The starting design is a nanobody (VHH) modelled against a bacterial DUF2958 domain-containing protein. All structures and binding outcomes described here come from computation, not measurement.

Target sequence: MTVNDLEVSTFQKRPCYRYIRTADKLPALGSGARVARVKLFDPCSGWTWYLAEYDPETRQAYGVVVGKETEQGYFDMGELVSHRSNGFGLPIERDLHWTPCPLSEIAGAS

Starting design: QVQLQESGGGLVQPGGSLRLSCAASGTNSGLYTAGWYRQAPGKERELVASIGFLGRTKYAESVEGRFTISRDNVKNTLYLQMNSLKPEDTAMYYCRDEFTRSWGQGTQVTVSS

Predicted starting complex, target first:
């Protein structure tokens, strides 16, 4: 599985990086993975996407999305990669210090 | 599970307009990422328009410039404004919550003189 179909993020005052890397070991959609291996966030809105599964062919991911509410579901990496905030045009960022953890710790599942 | 109910279909003359609505309800009723699909008799279901978490919209080439997808997060309702309708737009139109991959029951649109 290749994860190199996503655009390299270039952000002022930060090194270039990929949103998803081969080393992330993101399993395919439908695998049942329950570990958030990648954390992406919008620095302007605070919306956050935690990825547990990813299909590089369709660019679809599964995981937890934290916005107005916290929910699990499918989302489009094409949208996230292309997003730029109003004003300064800031991209979605990858949390470079993220350590994989169970989705249940994020969703607040008791 | 989200429950989706489409409305607004009907019979319209070529060149006319219709506005479809899809009301969402249930425990996960956000329509945070959603789309409209259509299926004409004897054809496969195809994506017509979609809207994502961040408001990014996509349209099938056949409807771009004529159809507009929009969303009202207060009412949990997805819309499809269909202008300049053509006979080839005749189909059953379905709402889909892409986040949960749930379907509505559909509403019929018929464009005929």
């Amino acid at each position: 599985m290749t994860v190199n179909d996503l655009e390299v993020s270039t952000f002022q005052k930060r090194p270039c990086y990929r949103y998803i890397r081969t080393a992330d070991k993101l399993p395919a959609l439908g695998s049942g993975a329950r570990v958030a291996r990648v954390k992406l966030f919008d620095p302007c809105s605070g919306w956050t996407w935690y990825l547990a599964e990813y299909d590089p062919e369709t660019r679809q991911a599964y995981g937890v999305v934290v916005g107005k509410e916290t929910e699990q579901g499918y989302f489009d990496m094409g949208e996230l990669v292309s997003h730029r905030s109003n004003g300064f045009g800031l991209p979605i960022e990858r949390d470079l210090h993220w350590t994989p953890c169970p989705l249940s710790e994020i969703a607040g599942a008791s | 599970q989200v429950q989706l109910q489409e409305s607004g279909g009907g019979l319209v003359q070529p060149g006319g307009s219709l506005r479809l609505s899809c009301a969402a309800s249930g425990t996960n009723s956000g329509l945070y990422t959603a789309g409209w699909y259509r299926q004409a008799p004897g054809k496969e279901r195809e994506l017509v328009a979609s809207i994502g978490f961040l408001g990014r919209t996509k349209y099938a080439e056949s409807v771009e410039g004529r159809f507009t997808i929009s969303r009202d997060n207060v009412k949990n309702t997805l819309y499809l404004q269909m202008n300049s309708l053509k006979p080839e737009d005749t189909a059953m139109y379905y709402c889909r919550d892409e986040f949960t991959r749930s379907w509505g029951q559909g509403t019929q649109v018929t464009v005929s003189s």

Numbering is sequential along each chain, with no antibody scheme applied. In the binder's CDR2, F53 lies against target W47, V65 and F75, and L54 against target W49, E79 and H83; both hydrogen-bond to E79 through their backbones. Binder R56 contacts target E79 and the G78 backbone, while binder K58 forms a salt bridge with target D76. In CDR3, F99 covers target V65 and strand residues E71 to G73 and makes a backbone-to-backbone hydrogen bond with target Y74, against which binder R101 rests.

Each round alters the template, meaning the best design so far, and is compared with it.

## Round 1: position 33

Substituting T to R at position 33, in CDR1, is expected to make little difference. T33 only grazes target Y74, whereas the longer arginine hydrogen-bonds to target Q60 and meets F75. Binder R56 loses its packing with target E79, which may offset these additions. The template is unchanged.

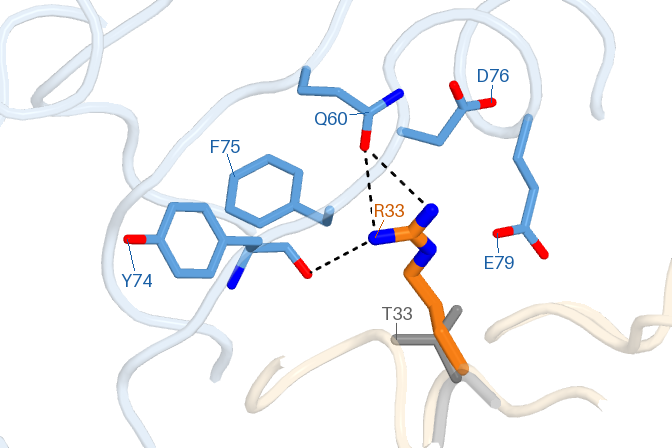
T to R at position 33 near target Q60, Y74 and F75, with the old side chain gray, the new one orange and target residues blue. Each close-up shows one of several predicted models, with close polar atoms joined by dashes; only those that persist from model to model count as bonds in the text.

## Round 2: positions 54 and 58

With L to K at position 54 and K to A at position 58, the predicted effect is strongly negative. The variant cannot be placed reliably on the target. A charged side chain replaces the leucine beside target W49, and alanine cannot form the salt bridge to target D76; either could be responsible. Neither is kept.

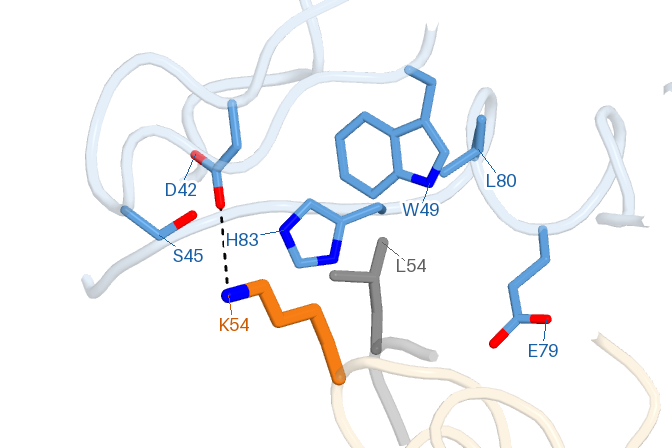
L to K at position 54, with target W49, E79, L80 and H83.

## Round 3: position 99

F to Y at position 99 is expected to hurt greatly, and is dropped. No dependable binding geometry emerges. Tyrosine adds only a hydroxyl, so the site over target V65 and E71 to G73 may lack room or a partner for that group.

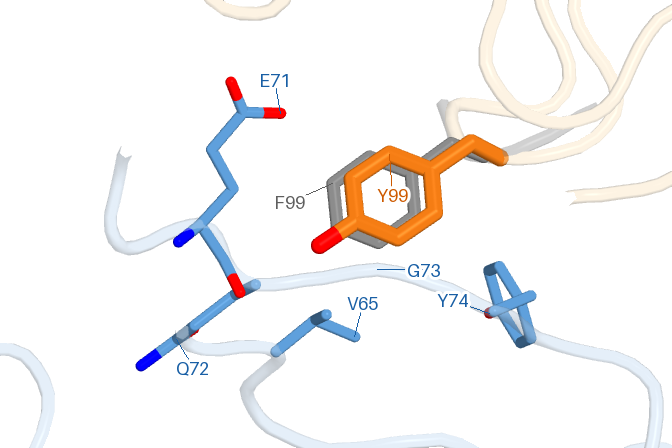
F to Y at position 99, with target V65 and E71 to Y74.

## Round 4: positions 53 and 55

A variant with F to S at position 53 and G to L at position 55 is expected to be a much weaker binder. Its placement is uncertain. Serine removes the ring that meets target W47, V65 and F75, while leucine adds bulk where glycine skims target E79 and may restrict the loop. The effects cannot be separated, and both are discarded.

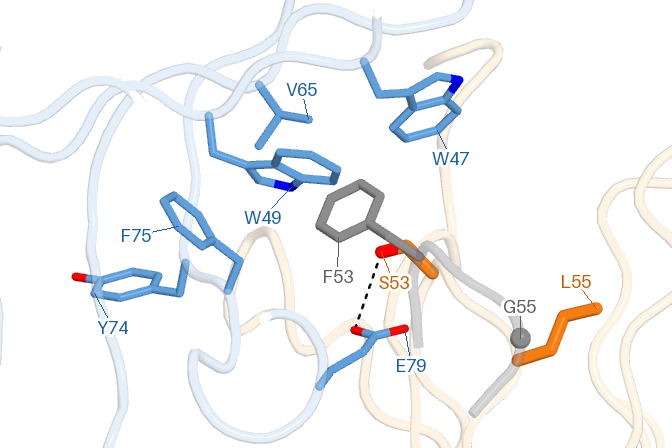
F to S at position 53 and G to L at position 55, with target W47, V65, F75 and E79.

## Round 5: position 54

L to F at position 54 is expected to help greatly. Phenylalanine retains the contacts with target W49, E79 and H83 and also reaches helix residue L80, suggesting that a broad ring fills this site better. Elsewhere, binder Y32 gains packing and a hydrogen bond with target E71, while binder R56 releases target G78 and E79. This variant becomes the template.

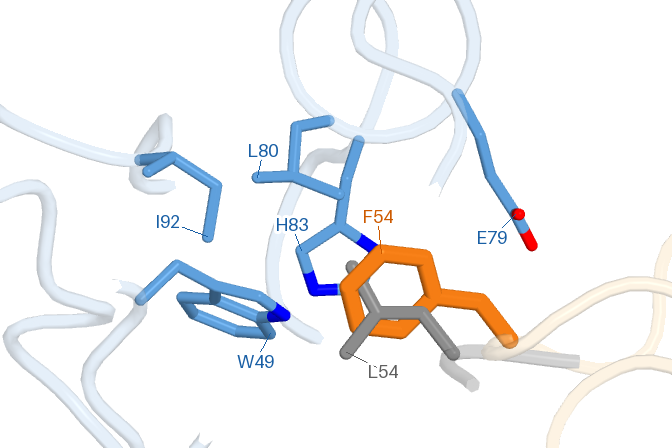
L to F at position 54, with target W49, E79, L80 and H83.

## Round 6: position 101

The predicted effect of R to G at position 101 is negative. Arginine's long side chain can lie along the ring of target Y74, whereas glycine has no side chain and makes no lasting contact. That lost surface probably matters, and R101 stays.

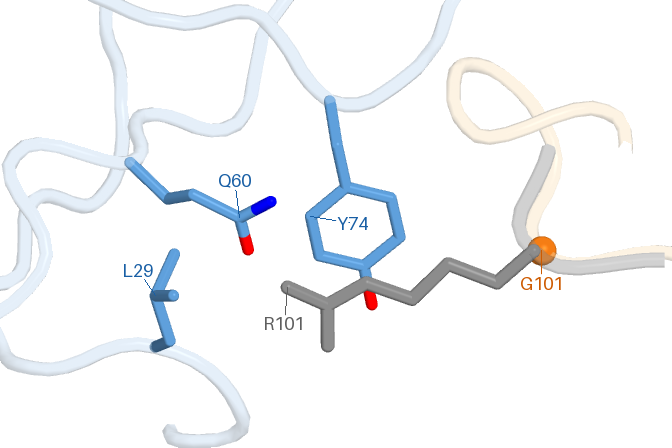
R to G at position 101, with target L29, Q60 and Y74.

## Round 7: positions 53 and 99

Together, F to L at position 53 and F to R at position 99 are expected to hurt severely. L53 keeps target W47 but trades V65 for W49. R99 gains a salt bridge with target E71 and keeps the backbone bond to Y74, yet leaves V65 and Q72. Binder Y32 also loses packing with target W47 and E71. The new charge pair apparently cannot replace this nonpolar contact, though the blame cannot be divided. The template stands.

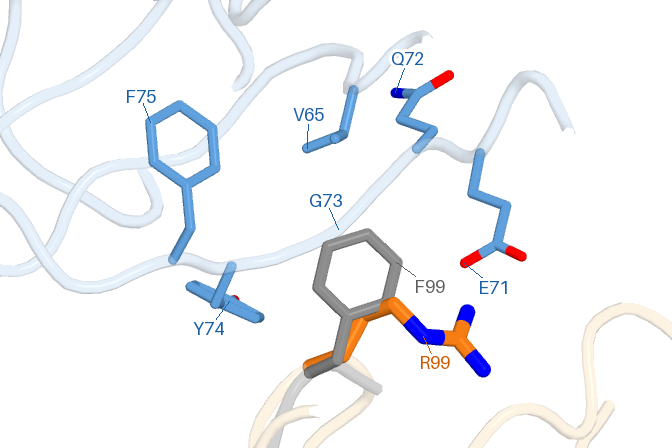
F to R at position 99, with target V65 and E71 to F75.

## Round 8: position 28

For N to S at position 28, in CDR1, the predicted effect is neutral. Asparagine rests against target E71 and serine hydrogen-bonds to it, seemingly an even exchange. N28 is retained.

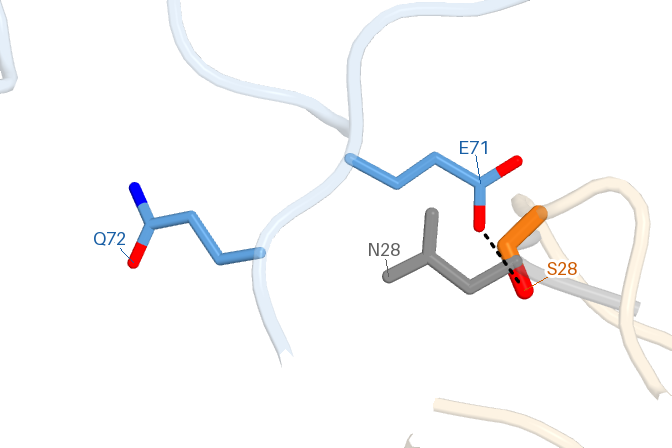
N to S at position 28, with target E71 and Q72.

## Round 9: position 54

F to R at position 54 is expected to yield a far weaker binder. The model finds no convincing arrangement for the complex. Although target E79 offers an opposite charge, the site also holds W49 and L80 and appears to favor a nonpolar side chain, consistent with round 2. F54 remains.

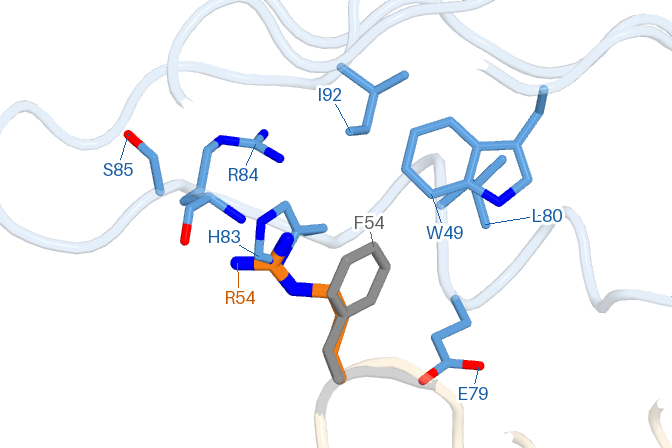
F to R at position 54, overlaid on the template's pose, with target W49, E79, L80 and H83.

## Round 10: position 100

T to K at position 100, in CDR3, is expected to help. Threonine has no persistent contact, but lysine reaches target E71 to form a salt bridge and hydrogen-bonds to the Q72 backbone. The charge likely pays here because it complements the acidic residue while leaving binder F99 in place. K100 joins the template.

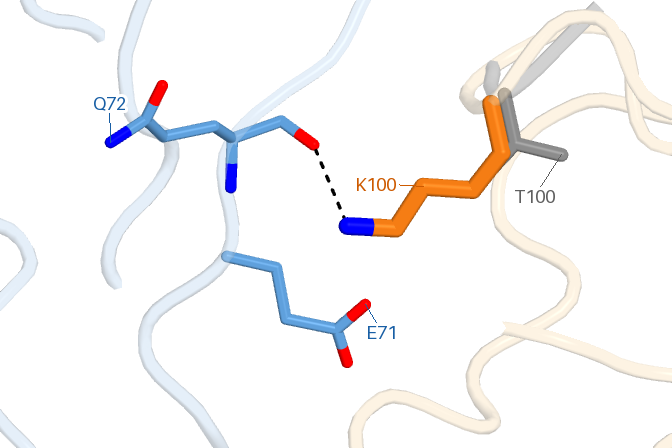
T to K at position 100, with target E71 and Q72.

## Round 11: positions 53 and 101

Combining F to H at position 53 with R to T at position 101 has a negative predicted effect. The smaller, more polar H53 keeps target W47 and the backbone bond to E79 but no longer packs with V65, F75 or E79. T101 still touches target Y74, while binder K100 loses its bond to target Q72. The contacts point toward position 53 without isolating it. Neither substitution is adopted.

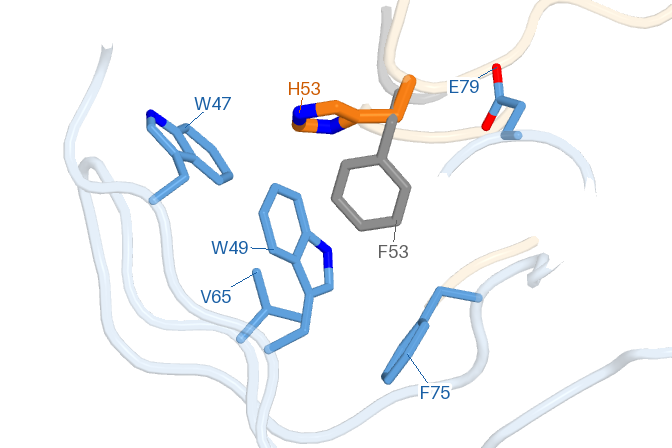
F to H at position 53, with target W47, V65, F75 and E79.

## Round 12: position 99

F to Q at position 99 is expected to hurt. Glutamine adds a hydrogen bond to target E71 and preserves the backbone bond to Y74, but gives up packing with V65, Q72 and Y74. Binder Y32, F53 and K100 also lose contacts, suggesting that the ring supports its neighbors. F99 is kept.

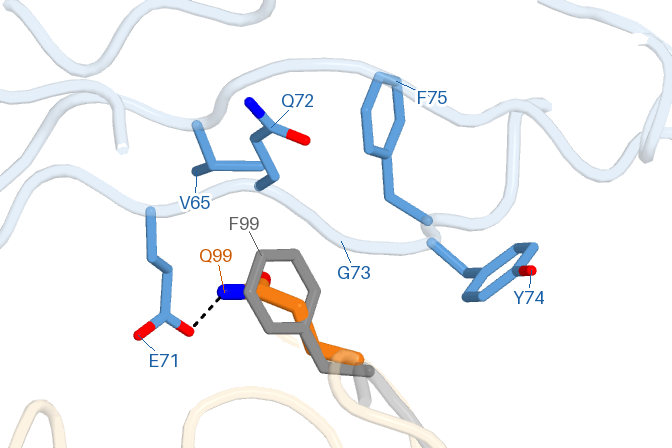
F to Q at position 99, with target V65 and E71 to F75.

## Round 13: position 54

With T to replace the ring, as F to T at position 54, the design is expected to be a weaker binder. Threonine hydrogen-bonds to target E79 and still meets H83 but does not reach W49, and binder F53 loses target V65. Polar bonding seems a poor substitute for covering the tryptophan. The template does not change.

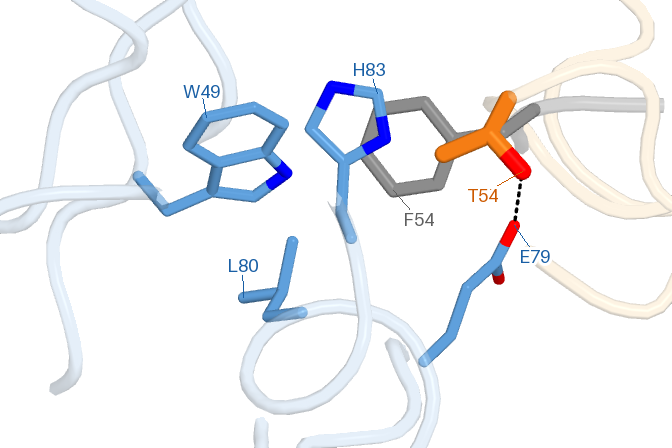
F to T at position 54, with target W49, E79, L80 and H83.

## Round 14: position 30

G to R at position 30, in CDR1, is expected neither to help nor to hurt appreciably. Glycine makes no stable contact, and arginine merely brushes target K68, forming no salt bridge with nearby E69 or E71. It is not carried forward.

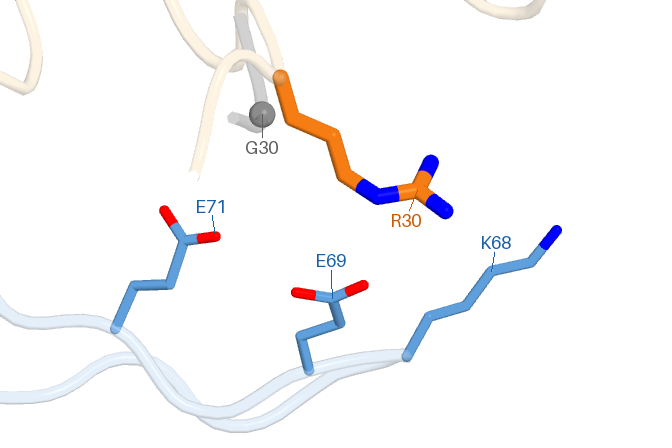
G to R at position 30, with target K68, E69 and E71.

## Round 15: position 101

R to Y at position 101 leaves predicted binding about the same. Both side chains lie against target Y74, and binder S29 gains a backbone hydrogen bond to target E71. Given the glycine result, side-chain surface seems to matter more here than charge. The template keeps R101.

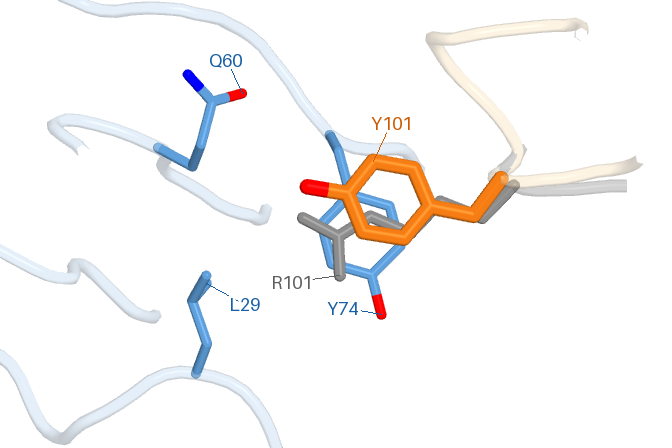
R to Y at position 101, with target L29, Q60 and Y74.

## Round 16: position 99

The predicted effect is negative for F to S at position 99. Serine keeps only the backbone bond to target Y74, which appears insufficient without the ring's packing. Binder F53 shifts from target F75 to W49, and binder K100 loses its bond to target Q72. The substitution is set aside.

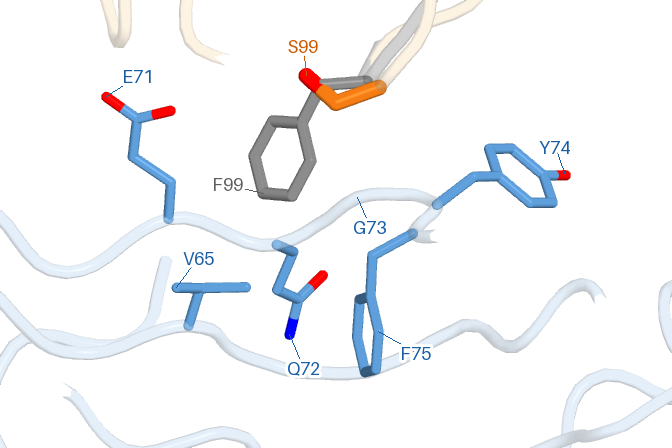
F to S at position 99, with target V65 and E71 to F75.

## Round 17: positions 30 and 56

The variant with G to I at position 30 and R to T at position 56 is expected to be a stronger binder. Isoleucine fits against target K68, E69 and E71, where glycine had no firm contact, and binder Y32 gains hydrogen bonds to the target G67 and K68 backbones. T56 gives up arginine's hydrogen bond to target S82, and binder K100 loses its bond to target Q72. Closer seating of CDR1 is a plausible explanation, but neither substitution is tested alone. Both enter the template.

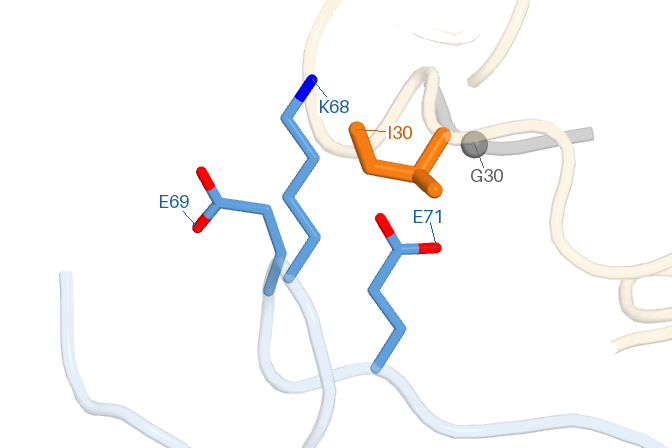
G to I at position 30, with target K68, E69 and E71.

## The resulting design

The best design overall carries I30, F54, T56 and K100. It is predicted to bind far better than the start, with a confidently modelled interface.

Final design: QVQLQESGGGLVQPGGSLRLSCAASGTNSILYTAGWYRQAPGKERELVASIGFFGTTKYAESVEGRFTISRDNVKNTLYLQMNSLKPEDTAMYYCRDEFKRSWGQGTQVTVSS

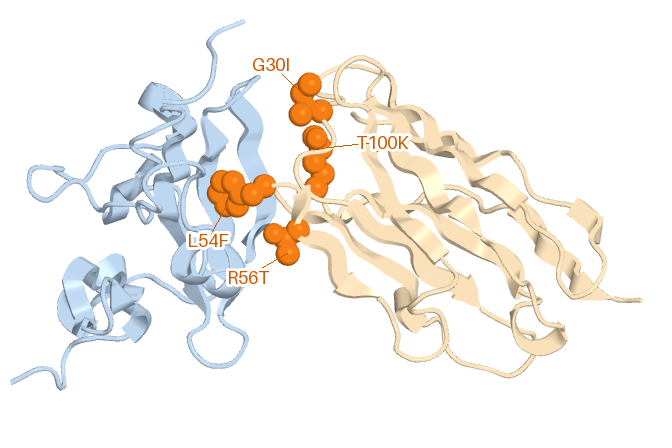
The final complex, with the target pale blue, the binder pale orange and side chains that differ from the start as orange spheres.

The predictions favor phenylalanine at binder positions 54 and 99: the first covers target W49, E79 and H83, and the second V65 and E71 to Y74. They also support keeping F53 against target V65 and F75, although it is only ever replaced alongside another substitution.

Around this core, the models favor lysine at binder position 100 to pair with target E71, and a large side chain such as arginine or tyrosine at 101 against target Y74. Binder Y32 and I30, the latter introduced together with T56, engage the target's G67 to E69 loop.

The substitutions to avoid, by these predictions, are small, polar or charged residues in place of the core rings, even tyrosine at 99, and glycine at 101. A new hydrogen bond or salt bridge is not expected to compensate for lost aromatic packing.